Nanobody design against a DUF4303 domain-containing protein

The site on this DUF4303 domain-containing protein posed a problem of mixed chemistry. Its loops and helices set aromatic and aliphatic side chains among many glutamates, so a binder had to cover greasy surface while accommodating charges that are costly to strip of water.

The target sequence was: MLAGRALSAKSHLDTQTGWVIALSEPYSALLRLQLRHEDLSRWLAAPLPSPSRWSDWRCIAGPWRLGNGECLASSSDEALDELLIACQALLARYPDNRAALKAFLASAQAENIQVAAYDRTGTHFVAGSLTYSESLYDLIAFLAVARGAADFLKAGDHGVALVHDYLWAEEGERETVAAIALAGQGESGFLSSTDLDTAAAPFDALVEAMLEAEDDPAFQPRNQLDQL

The starting nanobody, for which no reliable bound pose was predicted, was: QVQLVESGGGLVQAGGSLRLSCAASGRTSSLYSMGWFRQAPGKERESVAAIILREDLTHYADSVKGRFTISRDNSKNTVYLQMNSLKPEDTAVYYCAASKGLRIVRISAIDYWGQGTQVTVSS

This is the structural model for those sequences.
Amino acid sequence: MLAGRALSAKSHLDTQTGWVIALSEPYSALLRLQLRHEDLSRWLAAPLPSPSRWSDWRCIAGPWRLGNGECLASSSDEALDELLIACQALLARYPDNRAALKAFLASAQAENIQVAAYDRTGTHFVAGSLTYSESLYDLIAFLAVARGAADFLKAGDHGVALVHDYLWAEEGERETVAAIALAGQGESGFLSSTDLDTAAAPFDALVEAMLEAEDDPAFQPRNQLDQL
Amino acid sequence: QVQLVESGGGLVQAGGSLRLSCAASGRTSSLYSMGWFRQAPGKERESVAAIILREDLTHYADSVKGRFTISRDNSKNTVYLQMNSLKPEDTAVYYCAASKGLRIVRISAIDYWGQGTQVTVSS
Repeated sequence: MLAGRALSAKSHLDTQTGWVIALSEPYSALLRLQLRHEDLSRWLAAPLPSPSRWSDWRCIAGPWRLGNGECLASSSDEALDELLIACQALLARYPDNRAALKAFLASAQAENIQVAAYDRTGTHFVAGSLTYSESLYDLIAFLAVARGAADFLKAGDHGVALVHDYLWAEEGERETVAAIALAGQGESGFLSSTDLDTAAAPFDALVEAMLEAEDDPAFQPRNQLDQL
Repeated sequence: QVQLVESGGGLVQAGGSLRLSCAASGRTSSLYSMGWFRQAPGKERESVAAIILREDLTHYADSVKGRFTISRDNSKNTVYLQMNSLKPEDTAVYYCAASKGLRIVRISAIDYWGQGTQVTVSS
């Protein structure tokens, strides 16, 4: 069990019904990029970034505790570095961003709600899973891959990566755990709480569409990663 | 229209167990989620356990985690709450709830309620 997983809804080690230990409180993870198809293809084929490239991971909201007991928000540089090294080791399993995204969108759940699609008319890419993970480790892995896309954005292009509790947040509880704005020349940064509604709004319609399609017996999840 | 009918409540000593059942009937194909809420005297109704039907994902209030288990029988449109290691503070009226949307843990998102079943845990 990795250090980042100890503080949220716990992962269960169920050796074997294969379904009884669903991640009981997974966050949704979603990405939207405004960019040309050519640049998207280059990013998907590119190697993964290191999470150590960024130093602002303490901005991830929530009561996360690291393996040594420190809270993420006030963690020492040493504890944060250890977390990021572990995240890097996870990412090293994948040859490129396409492979990482395919793995992130896959689920052990009986029915997986996911999308990965490019709209050439609107020139935007969306990707995500409503049932991604409850592990800080996995959240950083997703966000690091997403932030690497900023290297492929041109002037005027932009994106948002979102980790959000679409399923279990009660009224008055924090829903958004992380929202990161992406801009050209590799720039990215966490959004403040006052910017979240604007940045998250495009995802609301996407999430509603994903749920409606899931009810359709003819629904096939739209995952275009192999074609992009 | 959906109707929810609870059963299984009663009186039990601390440390004991009960299983609540909720049978859903009517247009149940419109439901995304079901769950259990409870209301103790003088307190607000609170979420206890929830399940997203299509994904079989579950959620529990911290006060019951590890002691209560929500499950369902796909063939019977029935959701169960297995309550183990019961404590006097679990005493409440337990309500079955169902929603056409995602947010089953929010009272404002509940589309259908059962009538409630009393659970009393004596010391």

All structures and binding effects described here were computed, and none was measured. Residues are numbered sequentially along each chain, without an antibody numbering scheme.

The first candidate put valine in place of Leu57 in the binder's CDR2, where no contacts could yet be assigned. Against the target, it was predicted to perform worse than the starting design, which remained the running best. The variant also lacked a reliable pose, so contacts could not explain the loss.

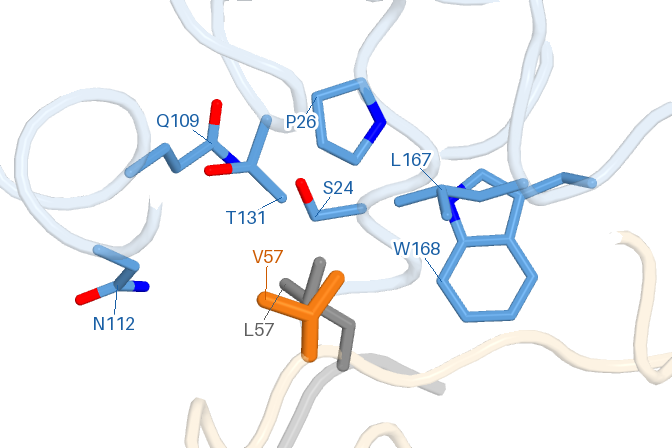
Valine in place of Leu57 near target Thr131, Leu167 and Trp168, with the old side chain gray, the new one orange and target residues blue. Each close-up shows one of several predicted models, with close polar atoms joined by dashes; the text counts only contacts that most of the models share.

The second candidate had glutamine in place of Glu55, another CDR2 residue with no assignable partners. The model indicated improved binding, and the mutation was kept. A credible pose emerged, with Gln55 resting against target Ile113. Glutamine has roughly glutamate's shape without its charge, which probably eased the approach to an acidic surface.

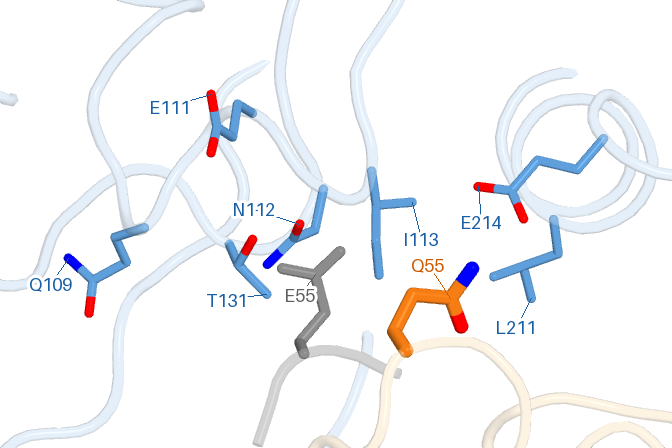
Glutamine in place of Glu55, with target Asn112, Ile113, Leu211 and Glu214.

Next came two CDR3 mutations, tyrosine in place of Leu102 and methionine in place of Val105. The leucine had touched target Leu167 and Leu211, and the valine target Trp168 and Glu170. The pair was expected to come out ahead of the running best, and both were carried forward. Tyr102 lay against target Tyr166, Val207 and Leu211, while Met105 kept valine's partners. Elsewhere, binder Ser47 gained a hydrogen bond to target Glu170 and binder Leu57 met target Trp168, although binder Arg103 lost a hydrogen bond to the backbone of target Tyr166. The larger side chains may have filled the interface better, but their contributions could not be separated.

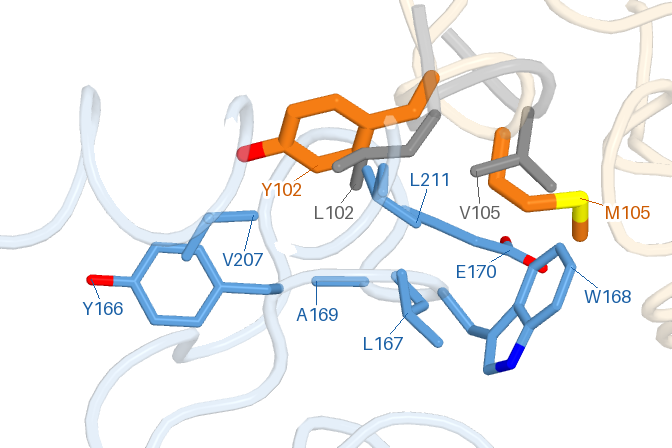
Tyrosine in place of Leu102 and methionine in place of Val105, with target Tyr166, Trp168, Glu170, Val207 and Leu211.

The fourth candidate combined isoleucine in place of Leu57 with alanine in place of Ile104 in CDR3. Leu57 had sat against target Ile113 and Trp168, while Ile104 only grazed that tryptophan. Together the mutations sharply decreased predicted affinity and were dropped. Ile57 kept target Trp168 but traded Ile113 for Glu111, and Ala104 just reached target Leu167. Branching close to the backbone may suit position 57 poorly, as with valine, though trimming Ile104 could also have been responsible.

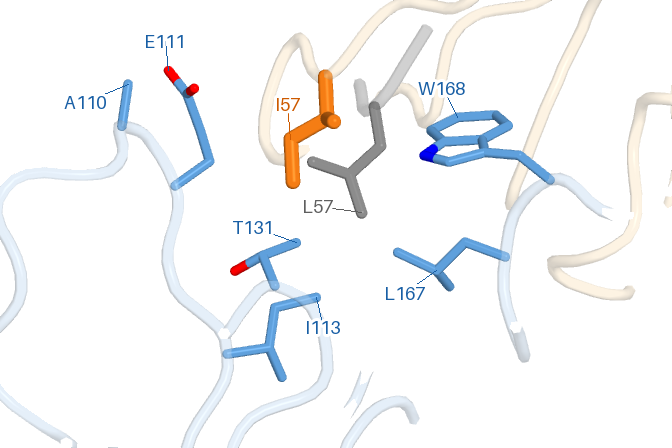
Isoleucine in place of Leu57, with target Glu111, Ile113 and Trp168.

In CDR1, arginine was tried in place of Tyr32, which had leaned on target Leu211. The calculation placed this candidate above the running best, and it took over that role. Arg32 made only glancing contact with target Glu212, while binder Ile52 gained packing against target Leu167. A positive charge near the acidic end of the target's helix was a plausible benefit, although so light a contact did not establish it.

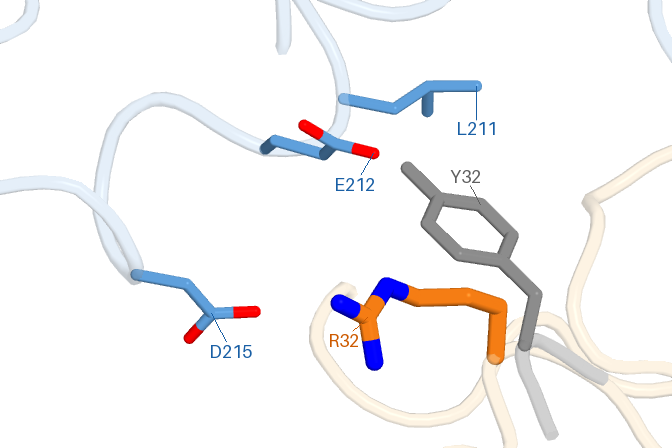
Arginine in place of Tyr32, with target Leu211, Glu212 and Asp215.

The sixth candidate carried methionine in place of Ile107, a CDR3 residue that had brushed target Glu171. It was predicted to bind about as tightly as the running best and was not adopted. The backbone of Met107 formed a hydrogen bond to that glutamate. Such a bond needs no particular side chain, which may be why the exchange mattered little.

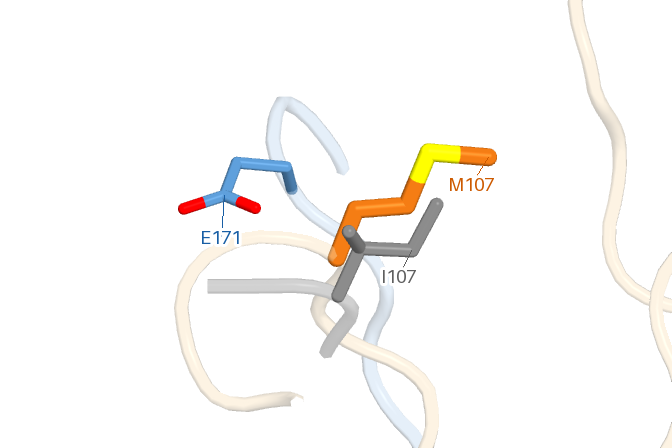
Methionine in place of Ile107, with target Glu171.

Glycine was then put in place of Tyr102, whose ring had covered target Tyr166, Val207 and Leu211. This variant performed worse than the running best in the model and was set aside. Gly102 scarcely reached target Leu167 and Leu211. Binder Ile52 lost target Leu167, and binder Leu57 moved from target Trp168 to Ile113. Removing the ring probably left hydrophobic surface uncovered and loosened the neighboring packing.

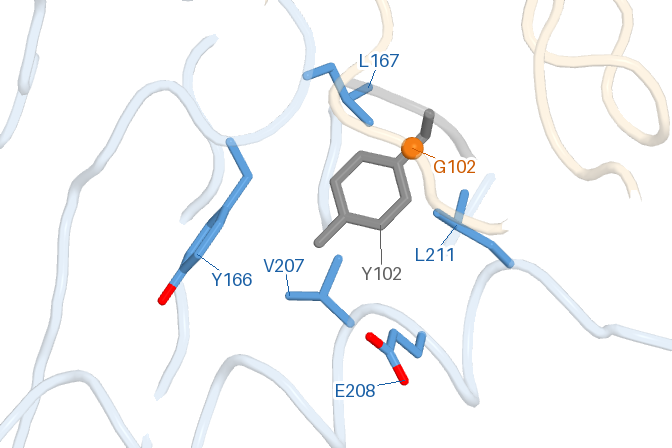
Glycine in place of Tyr102, with target Tyr166, Leu167, Val207 and Leu211.

The eighth candidate had aspartate in place of Leu57 and threonine in place of Ser108. The leucine had nestled against target Thr131 and Trp168, and the CDR3 serine had hydrogen-bonded to target Glu171. The model returned severely impaired binding, and neither mutation was kept. No reliable pose remained. Burying a carboxylate beside tryptophan on an acidic target would probably be costly, but threonine's added methyl group could not be cleared of blame.

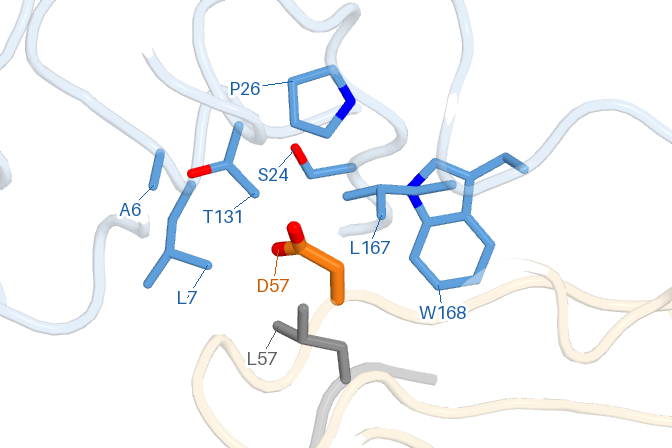
Aspartate in place of Leu57, with target Thr131, Leu167 and Trp168.

Another candidate put glycine in place of Met105, which had lain across target Trp168 and Glu170. It was expected to fall behind the running best and was discarded. Gly105 only skimmed the target loop from Leu167 to Glu171. Binder Ser47 lost its hydrogen bond to target Glu170, and new contacts, including a hydrogen bond from binder Tyr102 to target Glu212, did not compensate. The methionine side chain apparently helped seat the binder on this loop.

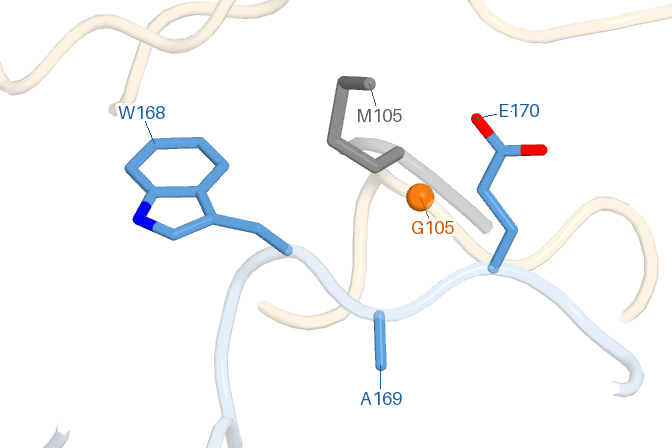
Glycine in place of Met105, with target Trp168, Ala169 and Glu170.

The tenth candidate paired tryptophan in place of His59 in CDR2 with methionine in place of Ile107. The histidine had touched target Trp168 and Glu25, hydrogen-bonding to the latter, while the isoleucine had grazed target Glu171. These mutations increased predicted affinity, and both entered the running best. Trp59 contacted the same two residues without the hydrogen bond, Met107 stayed peripheral, and binder Tyr102 gained target Leu167. Since Met107 alone had made little difference, tryptophan was the likely cause, perhaps because its broader ring covered more surface.

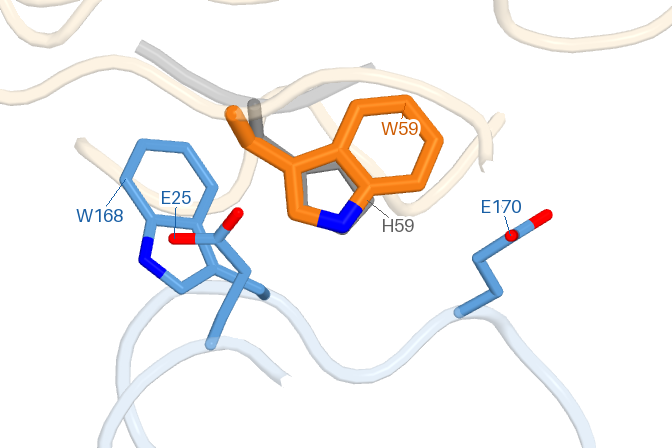
Tryptophan in place of His59, with target Glu25, Trp168 and Glu170.

Methionine in place of Leu57 was next combined with histidine in place of Arg103. Leu57 had fitted against target Asn112, Thr131 and Trp168, and Arg103 in CDR3 had formed a salt bridge with target Glu175. The calculation ranked the pair far below the running best, which stood. Met57 lay instead against target Ile113 and Leu167, and the mostly neutral His103 hydrogen-bonded to the backbone of target Tyr166. Losing the salt bridge, the packing on Trp168, or both could have explained the drop.

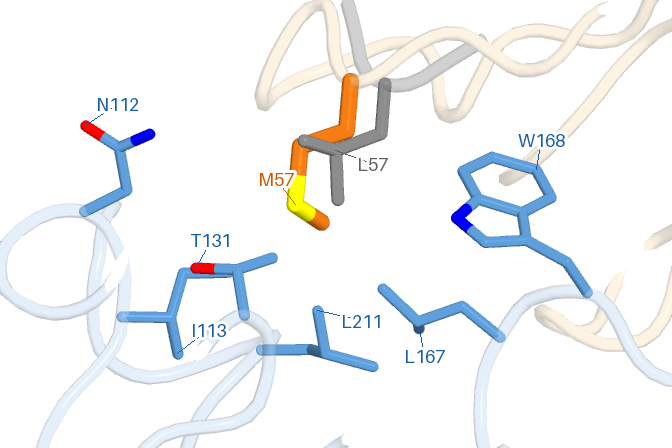
Methionine in place of Leu57, with target Ile113, Thr131, Leu167 and Trp168.

The twelfth candidate had glutamate in place of Ala109, a CDR3 residue without persistent target contact. Its predicted binding was about as tight as that of the running best, and alanine was retained. Glu109 likewise found no partner, so its charge probably stayed in solvent. Binder Lys65 lost a salt bridge with target Glu25 and binder Leu57 gained target Ile113, with little net effect.

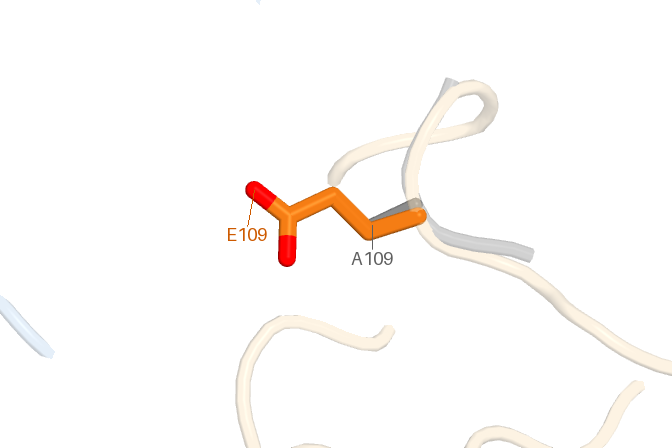
Glutamate in place of Ala109, with no target residue close enough to be drawn.

Two CDR2 mutations followed, glycine in place of Ile52 and tyrosine in place of Leu57. Ile52 had pressed on target Leu167 and Trp168, and Leu57 on target Asn112, Thr131 and Trp168. The variant was predicted to perform far worse than the running best and was rejected. It had no dependable pose. Glycine may have opened a cavity, or tyrosine may have crowded the site, and either could have disturbed the packing around target Trp168.

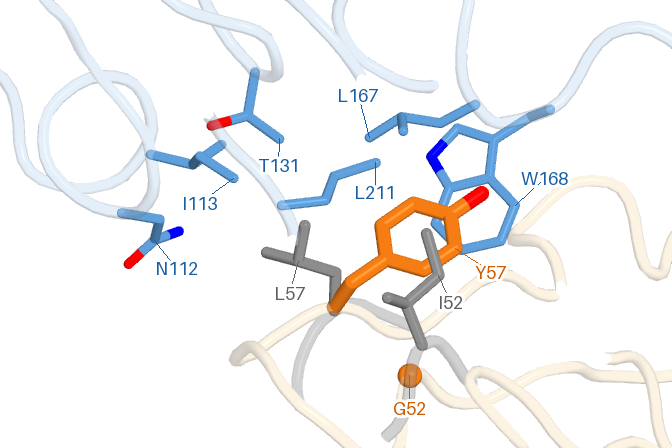
Tyrosine in place of Leu57 and glycine in place of Ile52, laid onto the earlier design's pose, with target Thr131, Leu167 and Trp168.

The fourteenth candidate put leucine in place of Tyr102 and phenylalanine in place of Met105. The tyrosine had spanned target Leu167, Val207, Glu208 and Leu211, and the methionine target Trp168 and Glu170. The model indicated greatly impaired binding, and the running best was unchanged. The pose shifted, with Leu102 keeping only target Leu211 and Phe105 holding methionine's partners. Binder Arg54 lost its salt bridge with target Glu212, and binder Gln55 its hydrogen bond to the backbone of target Leu211, although binder Arg32 paired with target Asp215. Reduced coverage at 102 or a rigid ring at 105 may have caused the shift.

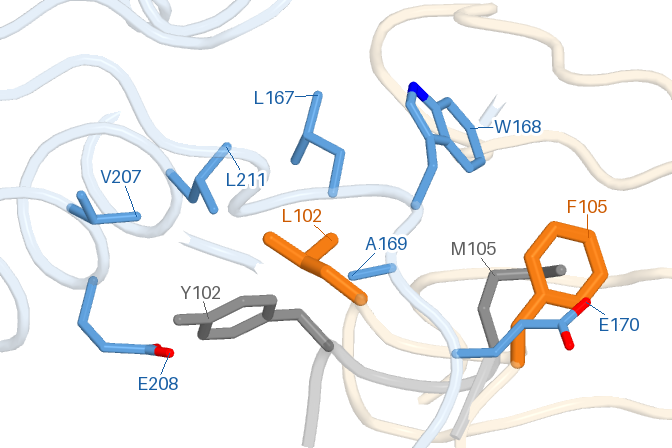
Leucine in place of Tyr102 and phenylalanine in place of Met105, with target Leu167, Trp168, Glu170, Val207 and Leu211.

The best design overall was the tenth candidate, carrying Arg32, Gln55, Trp59, Tyr102, Met105 and Met107. It had a confidently modelled interface and far better predicted binding than the start.

Its sequence was: QVQLVESGGGLVQAGGSLRLSCAASGRTSSLRSMGWFRQAPGKERESVAAIILRQDLTWYADSVKGRFTISRDNSKNTVYLQMNSLKPEDTAVYYCAASKGYRIMRMSAIDYWGQGTQVTVSS

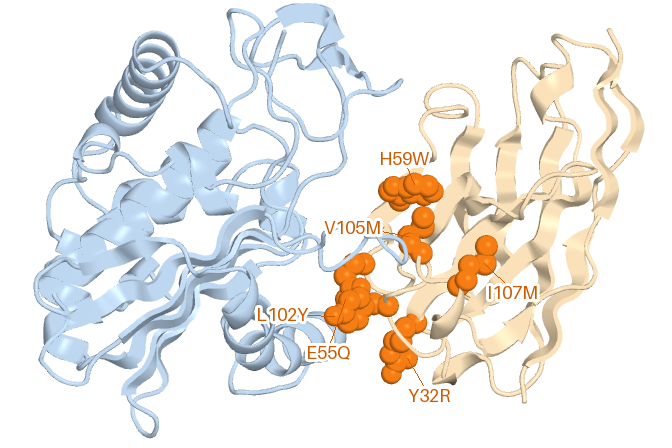
The final complex, with the target pale blue, the binder pale orange and the side chains that differ from the start as orange spheres.

The predictions favored a hydrophobic center built around target Leu167 and Trp168. Binder Ile52, Leu57, Trp59 and Met105 all met that tryptophan, suggesting a need for aliphatic bulk at 52 and 57, a broad aromatic ring at 59 and a long, flexible side chain at 105. Tyrosine at binder position 102 linked this center to target Val207 and Leu211 on the helix.

Around the center, the predictions favored positive or neutral polar groups. Binder Arg32 and Arg54 formed salt bridges with target Glu212, and binder Arg103 and Arg106 with target Glu175. Binder Ser47 and Ser108 hydrogen-bonded to target Glu170 and Glu171, respectively, and binder Gln55 to the backbone of target Leu211. Many of these roles rested on modelled contacts alone, and binder positions 107 and 109 tolerated the changes tried.

The predictions argued against a negative charge at binder position 55 and against glycine at 102 or 105. They also favored leaving binder Leu57 alone, since every candidate that replaced it fared worse, although only valine was tried without a second mutation.